# Designing an antibody against a YlxR family protein

A cysteine sits at the heart of this site, with arginines and lysines crowded around it. It belongs to a YlxR family protein from Leptolyngbyales, and the sequence shown may be only one domain of it.

Target sequence: MKPNLRCCVSCRKIADKEDFWRIVRVYSTRTVQLDHGMGRSAYLCPTAACLQAAQKKNRLARALRVTVPETLYQVLWQRLAEDSASPRTPDPDATFPSSQASPPVQGLG

The binder is an antibody Fv, with a heavy chain (HC) and a light chain (LC).

Starting design: VH: QVQLQQSGPGLVKPSQTLSLTCGISGDSISDSYLFWNWLRQSPSRGLEWLGRTYYSTRWQNDYAVSMKSRITINPDTSRNQFSLQLNSVTPEDTAVYYCARMSLSDDDDGTMALDVWGRGTLVTVSS VL: QSVLTQPPSASGTPGQRVTISCSGSSSNIGDFDVNWYQQVPGKPPKLLIYYDDERASGVSDRFSGSKSGTSASLAISGLQSEDEADYYCEAPDLELGSMVFGGGTKLTVL

In silico complex, binder last:
Amino acid sequence: MKPNLRCCVSCRKIADKEDFWRIVRVYSTRTVQLDHGMGRSAYLCPTAACLQAAQKKNRLARALRVTVPETLYQVLWQRLAEDSASPRTPDPDATFPSSQASPPVQGLG
Amino acid sequence: QVQLQQSGPGLVKPSQTLSLTCGISGDSISDSYLFWNWLRQSPSRGLEWLGRTYYSTRWQNDYAVSMKSRITINPDTSRNQFSLQLNSVTPEDTAVYYCARMSLSDDDDGTMALDVWGRGTLVTVSS
Amino acid sequence: QSVLTQPPSASGTPGQRVTISCSGSSSNIGDFDVNWYQQVPGKPPKLLIYYDDERASGVSDRFSGSKSGTSASLAISGLQSEDEADYYCEAPDLELGSMVFGGGTKLTVL
Repeated sequence: MKPNLRCCVSCRKIADKEDFWRIVRVYSTRTVQLDHGMGRSAYLCPTAACLQAAQKKNRLARALRVTVPETLYQVLWQRLAEDSASPRTPDPDATFPSSQASPPVQGLG
Repeated sequence: QVQLQQSGPGLVKPSQTLSLTCGISGDSISDSYLFWNWLRQSPSRGLEWLGRTYYSTRWQNDYAVSMKSRITINPDTSRNQFSLQLNSVTPEDTAVYYCARMSLSDDDDGTMALDVWGRGTLVTVSS
Repeated sequence: QSVLTQPPSASGTPGQRVTISCSGSSSNIGDFDVNWYQQVPGKPPKLLIYYDDERASGVSDRFSGSKSGTSASLAISGLQSEDEADYYCEAPDLELGSMVFGGGTKLTVL
């Protein structure tokens, strides 16, 4: 395997892992978090098309073999909205439990 | 209904540039949920993905690693079409060339696979 | 060169069930979704199955896909003469850095 190559779960782009958001199922807790951690990982282009496709088809949960909370997707959508105003590094503090206790769905559409 | 219309010469001399065009009807080439691909097929090499162009905040390209040094794919938004240019061709580049769409749409139409194909264009590289 | 291995041919009689295998590795099928395409002679490929086992719009439920480990399979039940075609599997491959296709399987309906 070539070092550092990863594949987007949505559009199948193969590129250096730094081109993607990394979503991690942490080995010890089985919780899902963004950017950092040790465990099974999935990679996603930081674009609206790839994020929407992953969300609709539950691609992250399938790749990670764990439930992905709706709040994780909301954080990623917020990142996209904010990138046009102020470029920044990934948020190292984002963590999300991989549980059935997701908040109720809000704002249909 | 989405359709892809291919055009371009069917005969190219060795060392020259292969050029093909794919016109799009039923979709906008600028739709950020759509990816516009080129592939080829030959008896000796089978189906090969060559690369794609798409709009994601800006126009972007992904090329197969084996093709990167010779390939260019360009959108033409005013004509709603995209092109393939393959430089320095040899007889090994003789193939049927296809354009194809990949859709990430969130509705029932999205397959995240090559779901619409052009009819193909045989390109022969020969002196 | 493609690392997805398909049998070059398969055959069956009308009404039978036929399976077509696609063998890969951990750099492709083991970690990534498989798509399947049908190609009738003289026509472009047509998407049959995506995301391992989802049928494309308009595809008969006689077609089904599955995956186990590093191998994928396309099954065609109730075989009909119209199913005579070439069939290709496809997946990303991290070692080649590209989307890759199997060599194809020519299905003959006897």

Numbering runs sequentially along each chain as shown. Residues without a chain label belong to the target.

The cysteine is Cys11. In the starting model, HC Phe35, HC Met102 and HC Leu104 lie against it, while the side chain of HC Arg52 hydrogen-bonds to its backbone. LC sits mostly over the positive side of the site, where LC Glu90 pairs with Arg12 and LC Asp52 with Arg62.

Every structure and every effect described here is a computer prediction, not a laboratory measurement. Each step changes the parent sequence, meaning the best design so far, and a variant becomes the new parent only if it is predicted to bind better.

## 1. HC R52L + HC S105N + LC G97D

Is HC R52L + HC S105N + LC G97D predicted to weaken or strengthen binding to the target? In CDR-H2, HC Arg52 holds the backbone of Cys11 through its side chain. HC Ser105, in CDR-H3, has no steady contact, and LC Gly97, in CDR-L3, only grazes Ile14.

It weakens, by a large predicted margin, and the parent sequence stays. The model gives no trustworthy pose for the variant, so its new contacts can't be read. One likely factor is that leucine's side chain cannot hydrogen-bond as arginine's does.

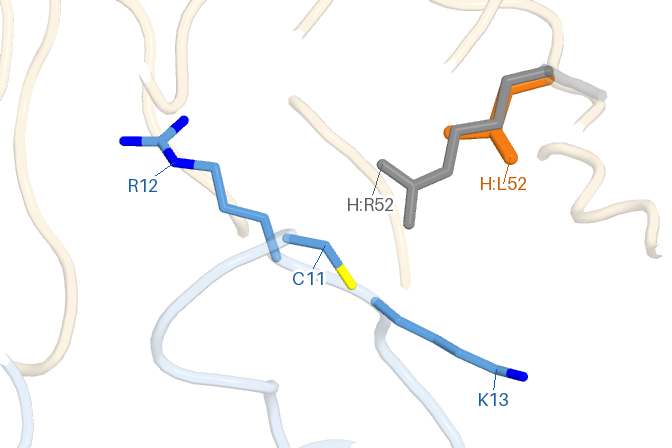
Close-up of HC R52L laid onto the earlier pose, with the old side chain in gray, the new one in orange and target residues Cys11, Arg12 and Lys13 in blue. Here and below, any dashes link polar atoms that lie close in one sampled model; the description keeps to bonds found in a majority of the models.

## 2. HC S32T + LC Y51F

Is HC S32T + LC Y51F predicted to bring about stronger binding than that of the parent sequence? HC Ser32, in CDR-H1, brushes Ala49. LC Tyr51, in CDR-L2, lies against Arg59 and Arg62, and its backbone hydrogen-bonds to Arg62.

Yes, the predicted binding is stronger, and this variant becomes the parent sequence. HC Thr32 still just brushes Ala49. LC Phe51 now rests on Lys57 and Arg59, and elsewhere HC Asp106 gains a salt bridge with Lys56. That pairing of opposite charges may help, though the two substitutions came together and neither can be credited alone.

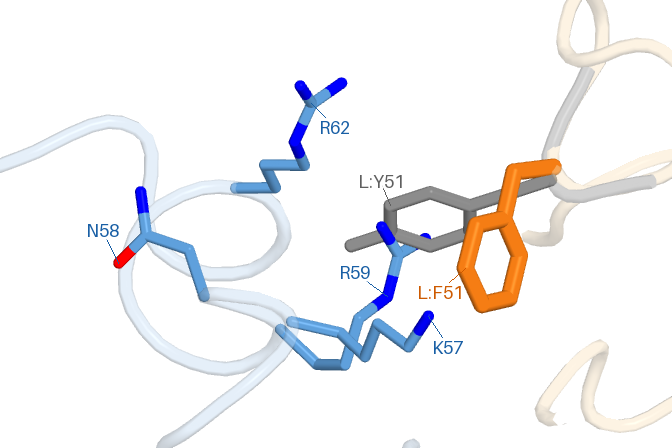
Close-up of LC Y51F with target residues Lys57, Asn58, Arg59 and Arg62.

## 3. HC T57S + LC D33T + LC P92A

Is HC T57S + LC D33T + LC P92A predicted to compromise binding? HC Thr57, in CDR-H2, makes no steady contact. LC Asp33, in CDR-L1, forms a salt bridge with Arg59 and a backbone hydrogen bond to Arg12. LC Pro92, in CDR-L3, lies against Cys7 and Arg12.

Yes, predicted binding is badly compromised, so the parent sequence stands. LC Thr33 keeps the backbone bond but loses the salt bridge, and LC Ala92 makes only light contact with Cys7, Arg12 and Ile14. The contacts don't show which loss matters most.

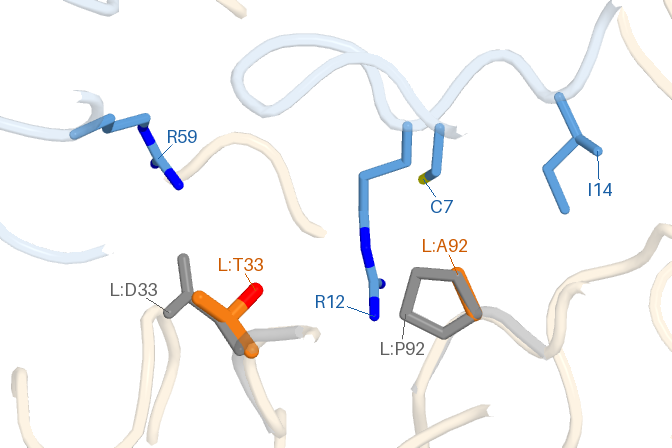
Close-up of LC D33T and LC P92A, the old binder laid onto the new pose, with target residues Cys7, Arg12, Ile14 and Arg59.

## 4. HC T57Y + HC L104Y + LC P92R

What is HC T57Y + HC L104Y + LC P92R predicted to do to binding? HC Leu104, in CDR-H3, nestles among Cys11, Ala49, Cys50 and Ala53. LC Pro92 covers Cys7 and Arg12, and HC Thr57 has no steady contact.

It is likely to diminish it greatly, and the parent sequence is unchanged. No reliable pose emerges for the variant. Tyrosine is bulkier and more polar than leucine, so it may suit that small, mostly greasy patch poorly, but the other two substitutions could also contribute.

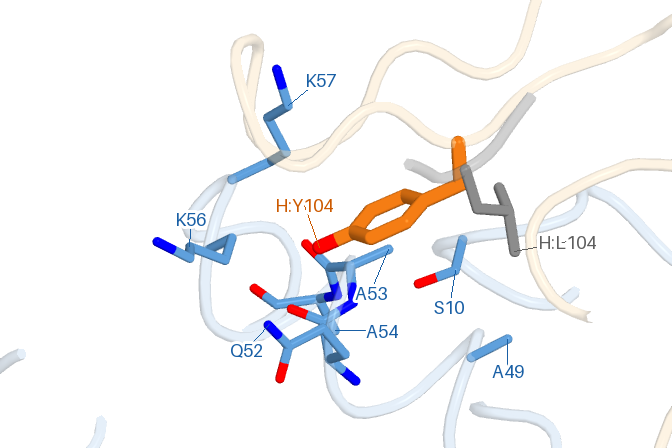
Close-up of HC L104Y laid onto the earlier pose, with target residues Ser10, Ala49, Gln52, Ala53, Ala54, Lys56 and Lys57.

## 5. LC P92A + LC G97A + LC M99L

Is LC P92A + LC G97A + LC M99L predicted to affect how the binder binds the target? All three positions are in CDR-L3. LC Pro92 lies on Cys7 and Arg12, LC Gly97 skims Leu5 and Ile14, and LC Met99 skims Arg12 and Ile14.

It doesn't appear to: predicted binding is about the same, and the parent sequence is kept. LC Ala92 touches its neighbors only lightly, LC Ala97 changes little, and LC Leu99 settles more firmly against Arg12. Perhaps that contact offsets what the smaller alanine gives up.

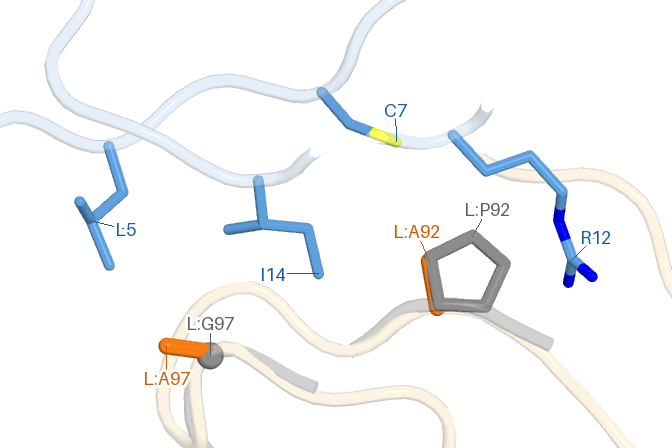
Close-up of LC P92A and LC G97A with target residues Leu5, Cys7, Arg12 and Ile14.

## 6. LC P92E + LC M99Y

Is LC P92E + LC M99Y predicted to weaken or strengthen binding to the target? In the parent sequence, LC Pro92 rests on Cys7 and Arg12, while LC Met99 makes slight contact with Arg12 and Ile14.

It weakens, and the predicted loss is large, so the parent sequence remains. Again the variant has no dependable pose. A glutamate near Arg12 might be expected to help on charge alone, so the available contacts don't explain the result.

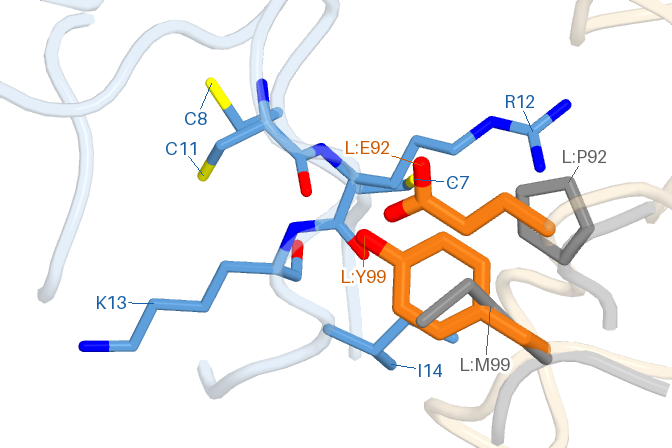
Close-up of LC P92E and LC M99Y laid onto the earlier pose, with target residues Cys7, Cys8, Cys11, Arg12, Lys13 and Ile14.

## 7. LC F51Y + LC S98Y + LC M99D

Is LC F51Y + LC S98Y + LC M99D predicted to bring about stronger binding than that of the parent sequence? LC Phe51 covers Lys57 and Arg59, LC Ser98 grazes Ile14, and LC Met99 grazes Arg12 and Ile14.

No, binding is predicted to weaken greatly, and the parent sequence holds. LC Tyr51 regains a backbone hydrogen bond to Arg62, and LC Asp99 forms a salt bridge with Arg12. Yet the whole pose shifts, and the salt bridge between HC Asp106 and Lys56 disappears. Losing that charge pairing may be part of the cost.

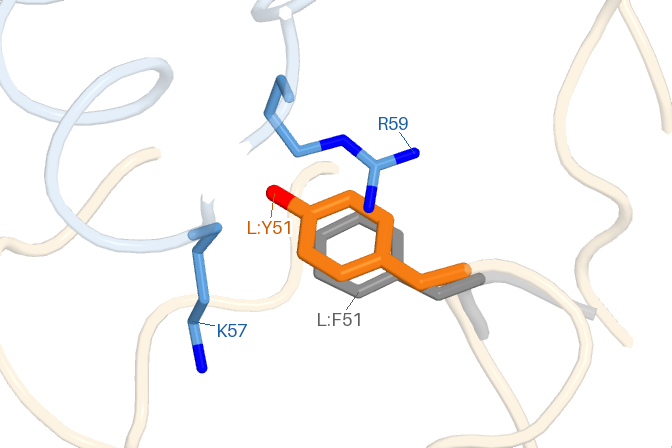
Close-up of LC F51Y with target residues Lys57 and Arg59.

## 8. HC Y33G + LC F51Y

Is HC Y33G + LC F51Y predicted to compromise binding? HC Tyr33, in CDR-H1, lies against Ala49 and Gln52. LC Phe51 rests on Lys57 and Arg59.

Yes, the predicted damage is large, and the parent sequence stays. HC Gly33 merely brushes Ala49, whereas LC Tyr51 gains hydrogen bonds to the backbone of Lys57 and, through its own backbone, to Arg62. The likeliest reason is that glycine has no side chain to replace the tyrosine ring.

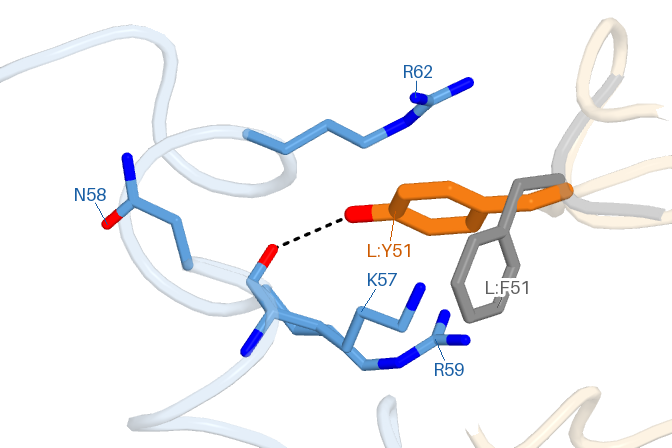
Close-up of LC F51Y with target residues Lys57, Asn58, Arg59 and Arg62.

## 9. HC G110K + LC D33N

What is HC G110K + LC D33N predicted to do to binding? HC Gly110, in CDR-H3, makes a backbone hydrogen bond to Lys57. LC Asp33 has its salt bridge with Arg59 and its backbone bond to Arg12.

It is likely to diminish it, plainly though not drastically, so the parent sequence is retained. HC Lys110 finds no steady contact, LC Asn33 keeps only the backbone bond, and the pose shifts. Adding a positive charge beside an already positive surface may be unfavorable.

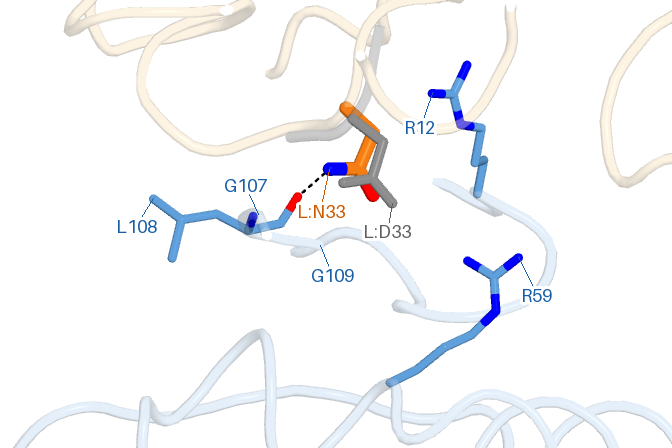
Close-up of LC D33N with target residues Arg12, Arg59, Gly107, Leu108 and Gly109.

## 10. HC Q60H + LC D33P + LC P92A

Is HC Q60H + LC D33P + LC P92A predicted to affect how the binder binds the target? HC Gln60, in CDR-H2, just reaches Lys13. LC Asp33 engages Arg12 and Arg59, and LC Pro92 covers Cys7 and Arg12.

It seems to: predicted binding weakens greatly, and the parent sequence goes on unchanged. There is no pose firm enough to interpret, so the cause cannot be pinned to any one of the three.

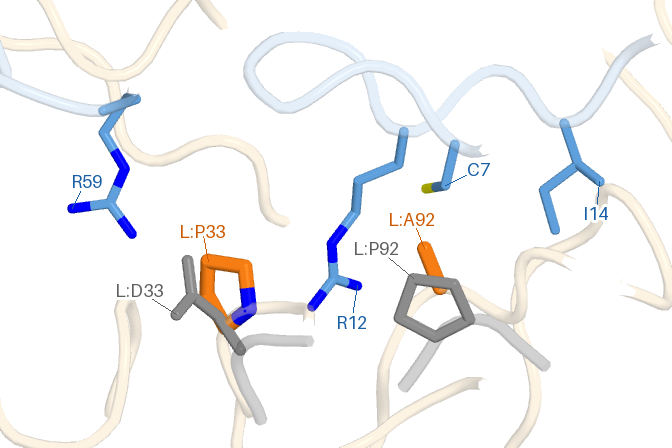
Close-up of LC P92A and LC D33P laid onto the earlier pose, with target residues Cys7, Arg12, Ile14 and Arg59.

## 11. HC F35L + HC R52S

Is HC F35L + HC R52S predicted to weaken or strengthen binding to the target? Both residues meet Cys11: the ring of HC Phe35 lies against it, and the side chain of HC Arg52 hydrogen-bonds to its backbone.

It weakens, with a large predicted drop, and the parent sequence survives. The variant's pose is too uncertain to read. Serine can hydrogen-bond, but it is much shorter than arginine and may not reach.

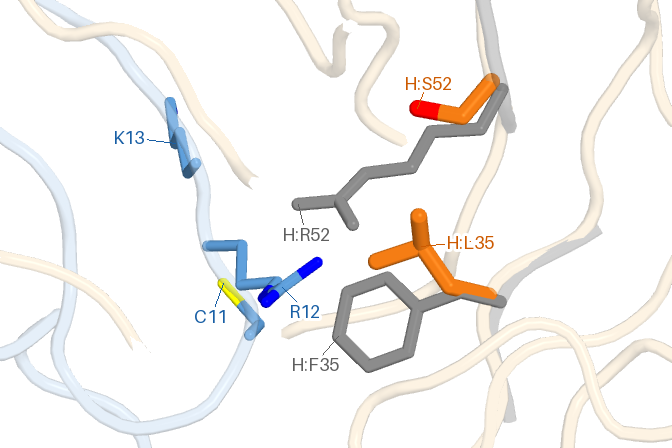
Close-up of HC R52S and HC F35L laid onto the earlier pose, with target residues Cys11, Arg12 and Lys13.

## 12. HC F35Y + LC D33P

Is HC F35Y + LC D33P predicted to bring about stronger binding than that of the parent sequence? HC Phe35 lies against Cys11. LC Asp33 pairs with Arg59 and makes a backbone hydrogen bond to Arg12.

Yes, the predicted binding is stronger, and this variant becomes the parent sequence. HC Tyr35 keeps its place on Cys11, as might be expected of another aromatic ring. LC Pro33 keeps the backbone bond but gives up the salt bridge, while LC Phe51 extends onto Arg62. The contacts don't say which substitution brings the gain.

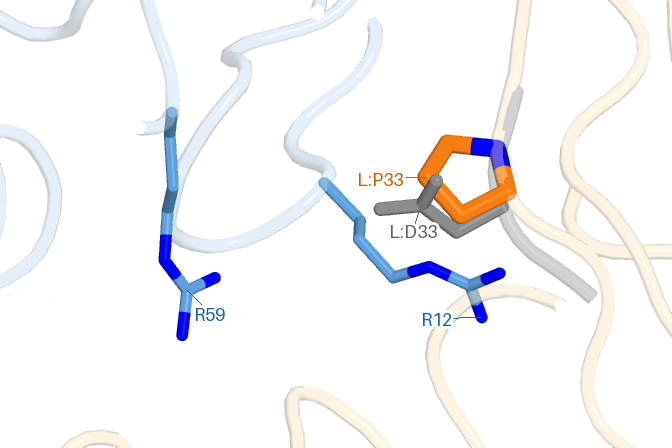
Close-up of LC D33P with target residues Arg12 and Arg59.

## 13. HC M112E + LC N35R

Is HC M112E + LC N35R predicted to compromise binding? HC Met112, in CDR-H3, rests on Ser10, Arg12 and Arg59. LC Asn35, in CDR-L1, lightly touches Arg12.

Yes, binding is predicted to be severely compromised, and the parent sequence stays. HC Glu112 does form salt bridges with Arg12 and Arg59, but LC Arg35 brings a second positive charge close to Arg12, and LC Glu90 loses its salt bridge there. Repulsion between the two arginines is a plausible reason.

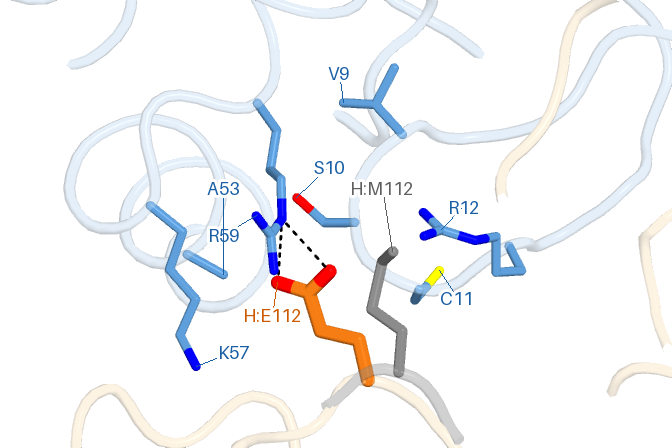
Close-up of HC M112E with target residues Val9, Ser10, Cys11, Arg12, Ala53, Lys57 and Arg59.

## 14. HC D107K + HC D109E + LC M99L

What is HC D107K + HC D109E + LC M99L predicted to do to binding? In CDR-H3, HC Asp107 has no steady contact and HC Asp109 makes a backbone hydrogen bond to Lys57. LC Met99 skims Arg12 and Ile14.

It is likely to enhance it, and this variant becomes the parent sequence. HC Lys107 still touches nothing steadily, HC Glu109 keeps the backbone bond, and LC Leu99 rests on Arg12. HC Met112 also moves onto Cys11. LC M99L brought the same contact with Arg12 in step 5 without a predicted gain, so the credit stays shared.

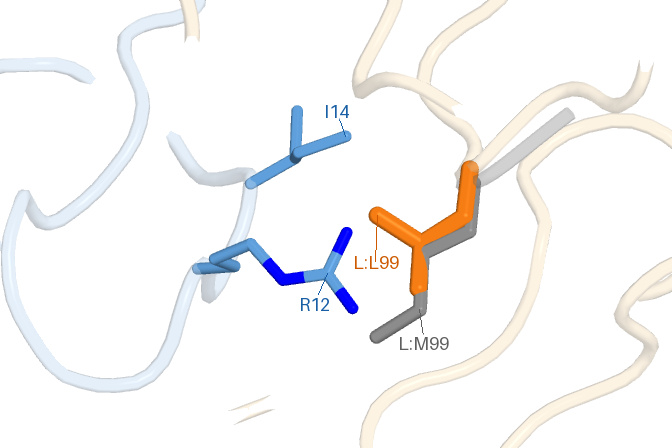
Close-up of LC M99L with target residues Arg12 and Ile14.

## The best design

The variant from step 14 is the overall best, and its predicted binding is far stronger than the starting design's. It carries HC S32T + HC F35Y + HC D107K + HC D109E and LC D33P + LC Y51F + LC M99L.

Final design: VH: QVQLQQSGPGLVKPSQTLSLTCGISGDSISDTYLYWNWLRQSPSRGLEWLGRTYYSTRWQNDYAVSMKSRITINPDTSRNQFSLQLNSVTPEDTAVYYCARMSLSDKDEGTMALDVWGRGTLVTVSS VL: QSVLTQPPSASGTPGQRVTISCSGSSSNIGDFPVNWYQQVPGKPPKLLIYFDDERASGVSDRFSGSKSGTSASLAISGLQSEDEADYYCEAPDLELGSLVFGGGTKLTVL

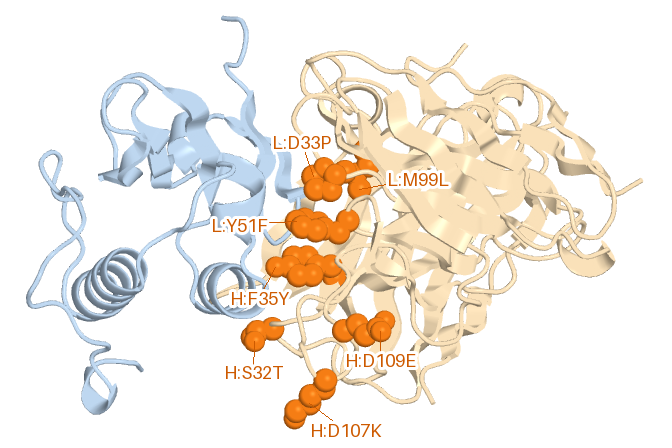
The whole final complex, with the target in pale blue, the binder in pale orange and the side chains that differ from the start as orange spheres.

## What this target wants from a binder

The predictions favor a heavy chain that closes around Cys11. Position 35 wants an aromatic ring: phenylalanine and tyrosine both rest there, while leucine appears only in a variant predicted to be much weaker. HC Arg52 looks worth keeping, since leucine and serine both came with large predicted losses. HC Tyr33 and HC Leu104 also look valuable, though each was changed only alongside other residues.

Around the arginines and lysines, the final model uses acids: HC Asp106 with Lys56, LC Glu90 with Arg12, LC Asp31 with Arg40 and LC Glu54 with Arg62. But an added acid is no guarantee. LC Asp99 and HC Glu112 both formed salt bridges in variants predicted to be far weaker. LC Asp33's salt bridge with Arg59 seems dispensable, because proline there features in a variant predicted to be better as well as in one predicted to be far weaker.

On the light chain, position 51 accepts phenylalanine, and position 99 accepts leucine, which appears in one variant predicted to hold steady and one predicted to improve. LC Pro92 is best left alone: arginine and glutamate came with large predicted losses, and alanine was predicted steady once but far weaker twice. The predictions also advise against new positive charge at LC 35 or HC 110, close to the target's own. Most of these substitutions were made in combination, so these are leanings to test one at a time, not settled rules.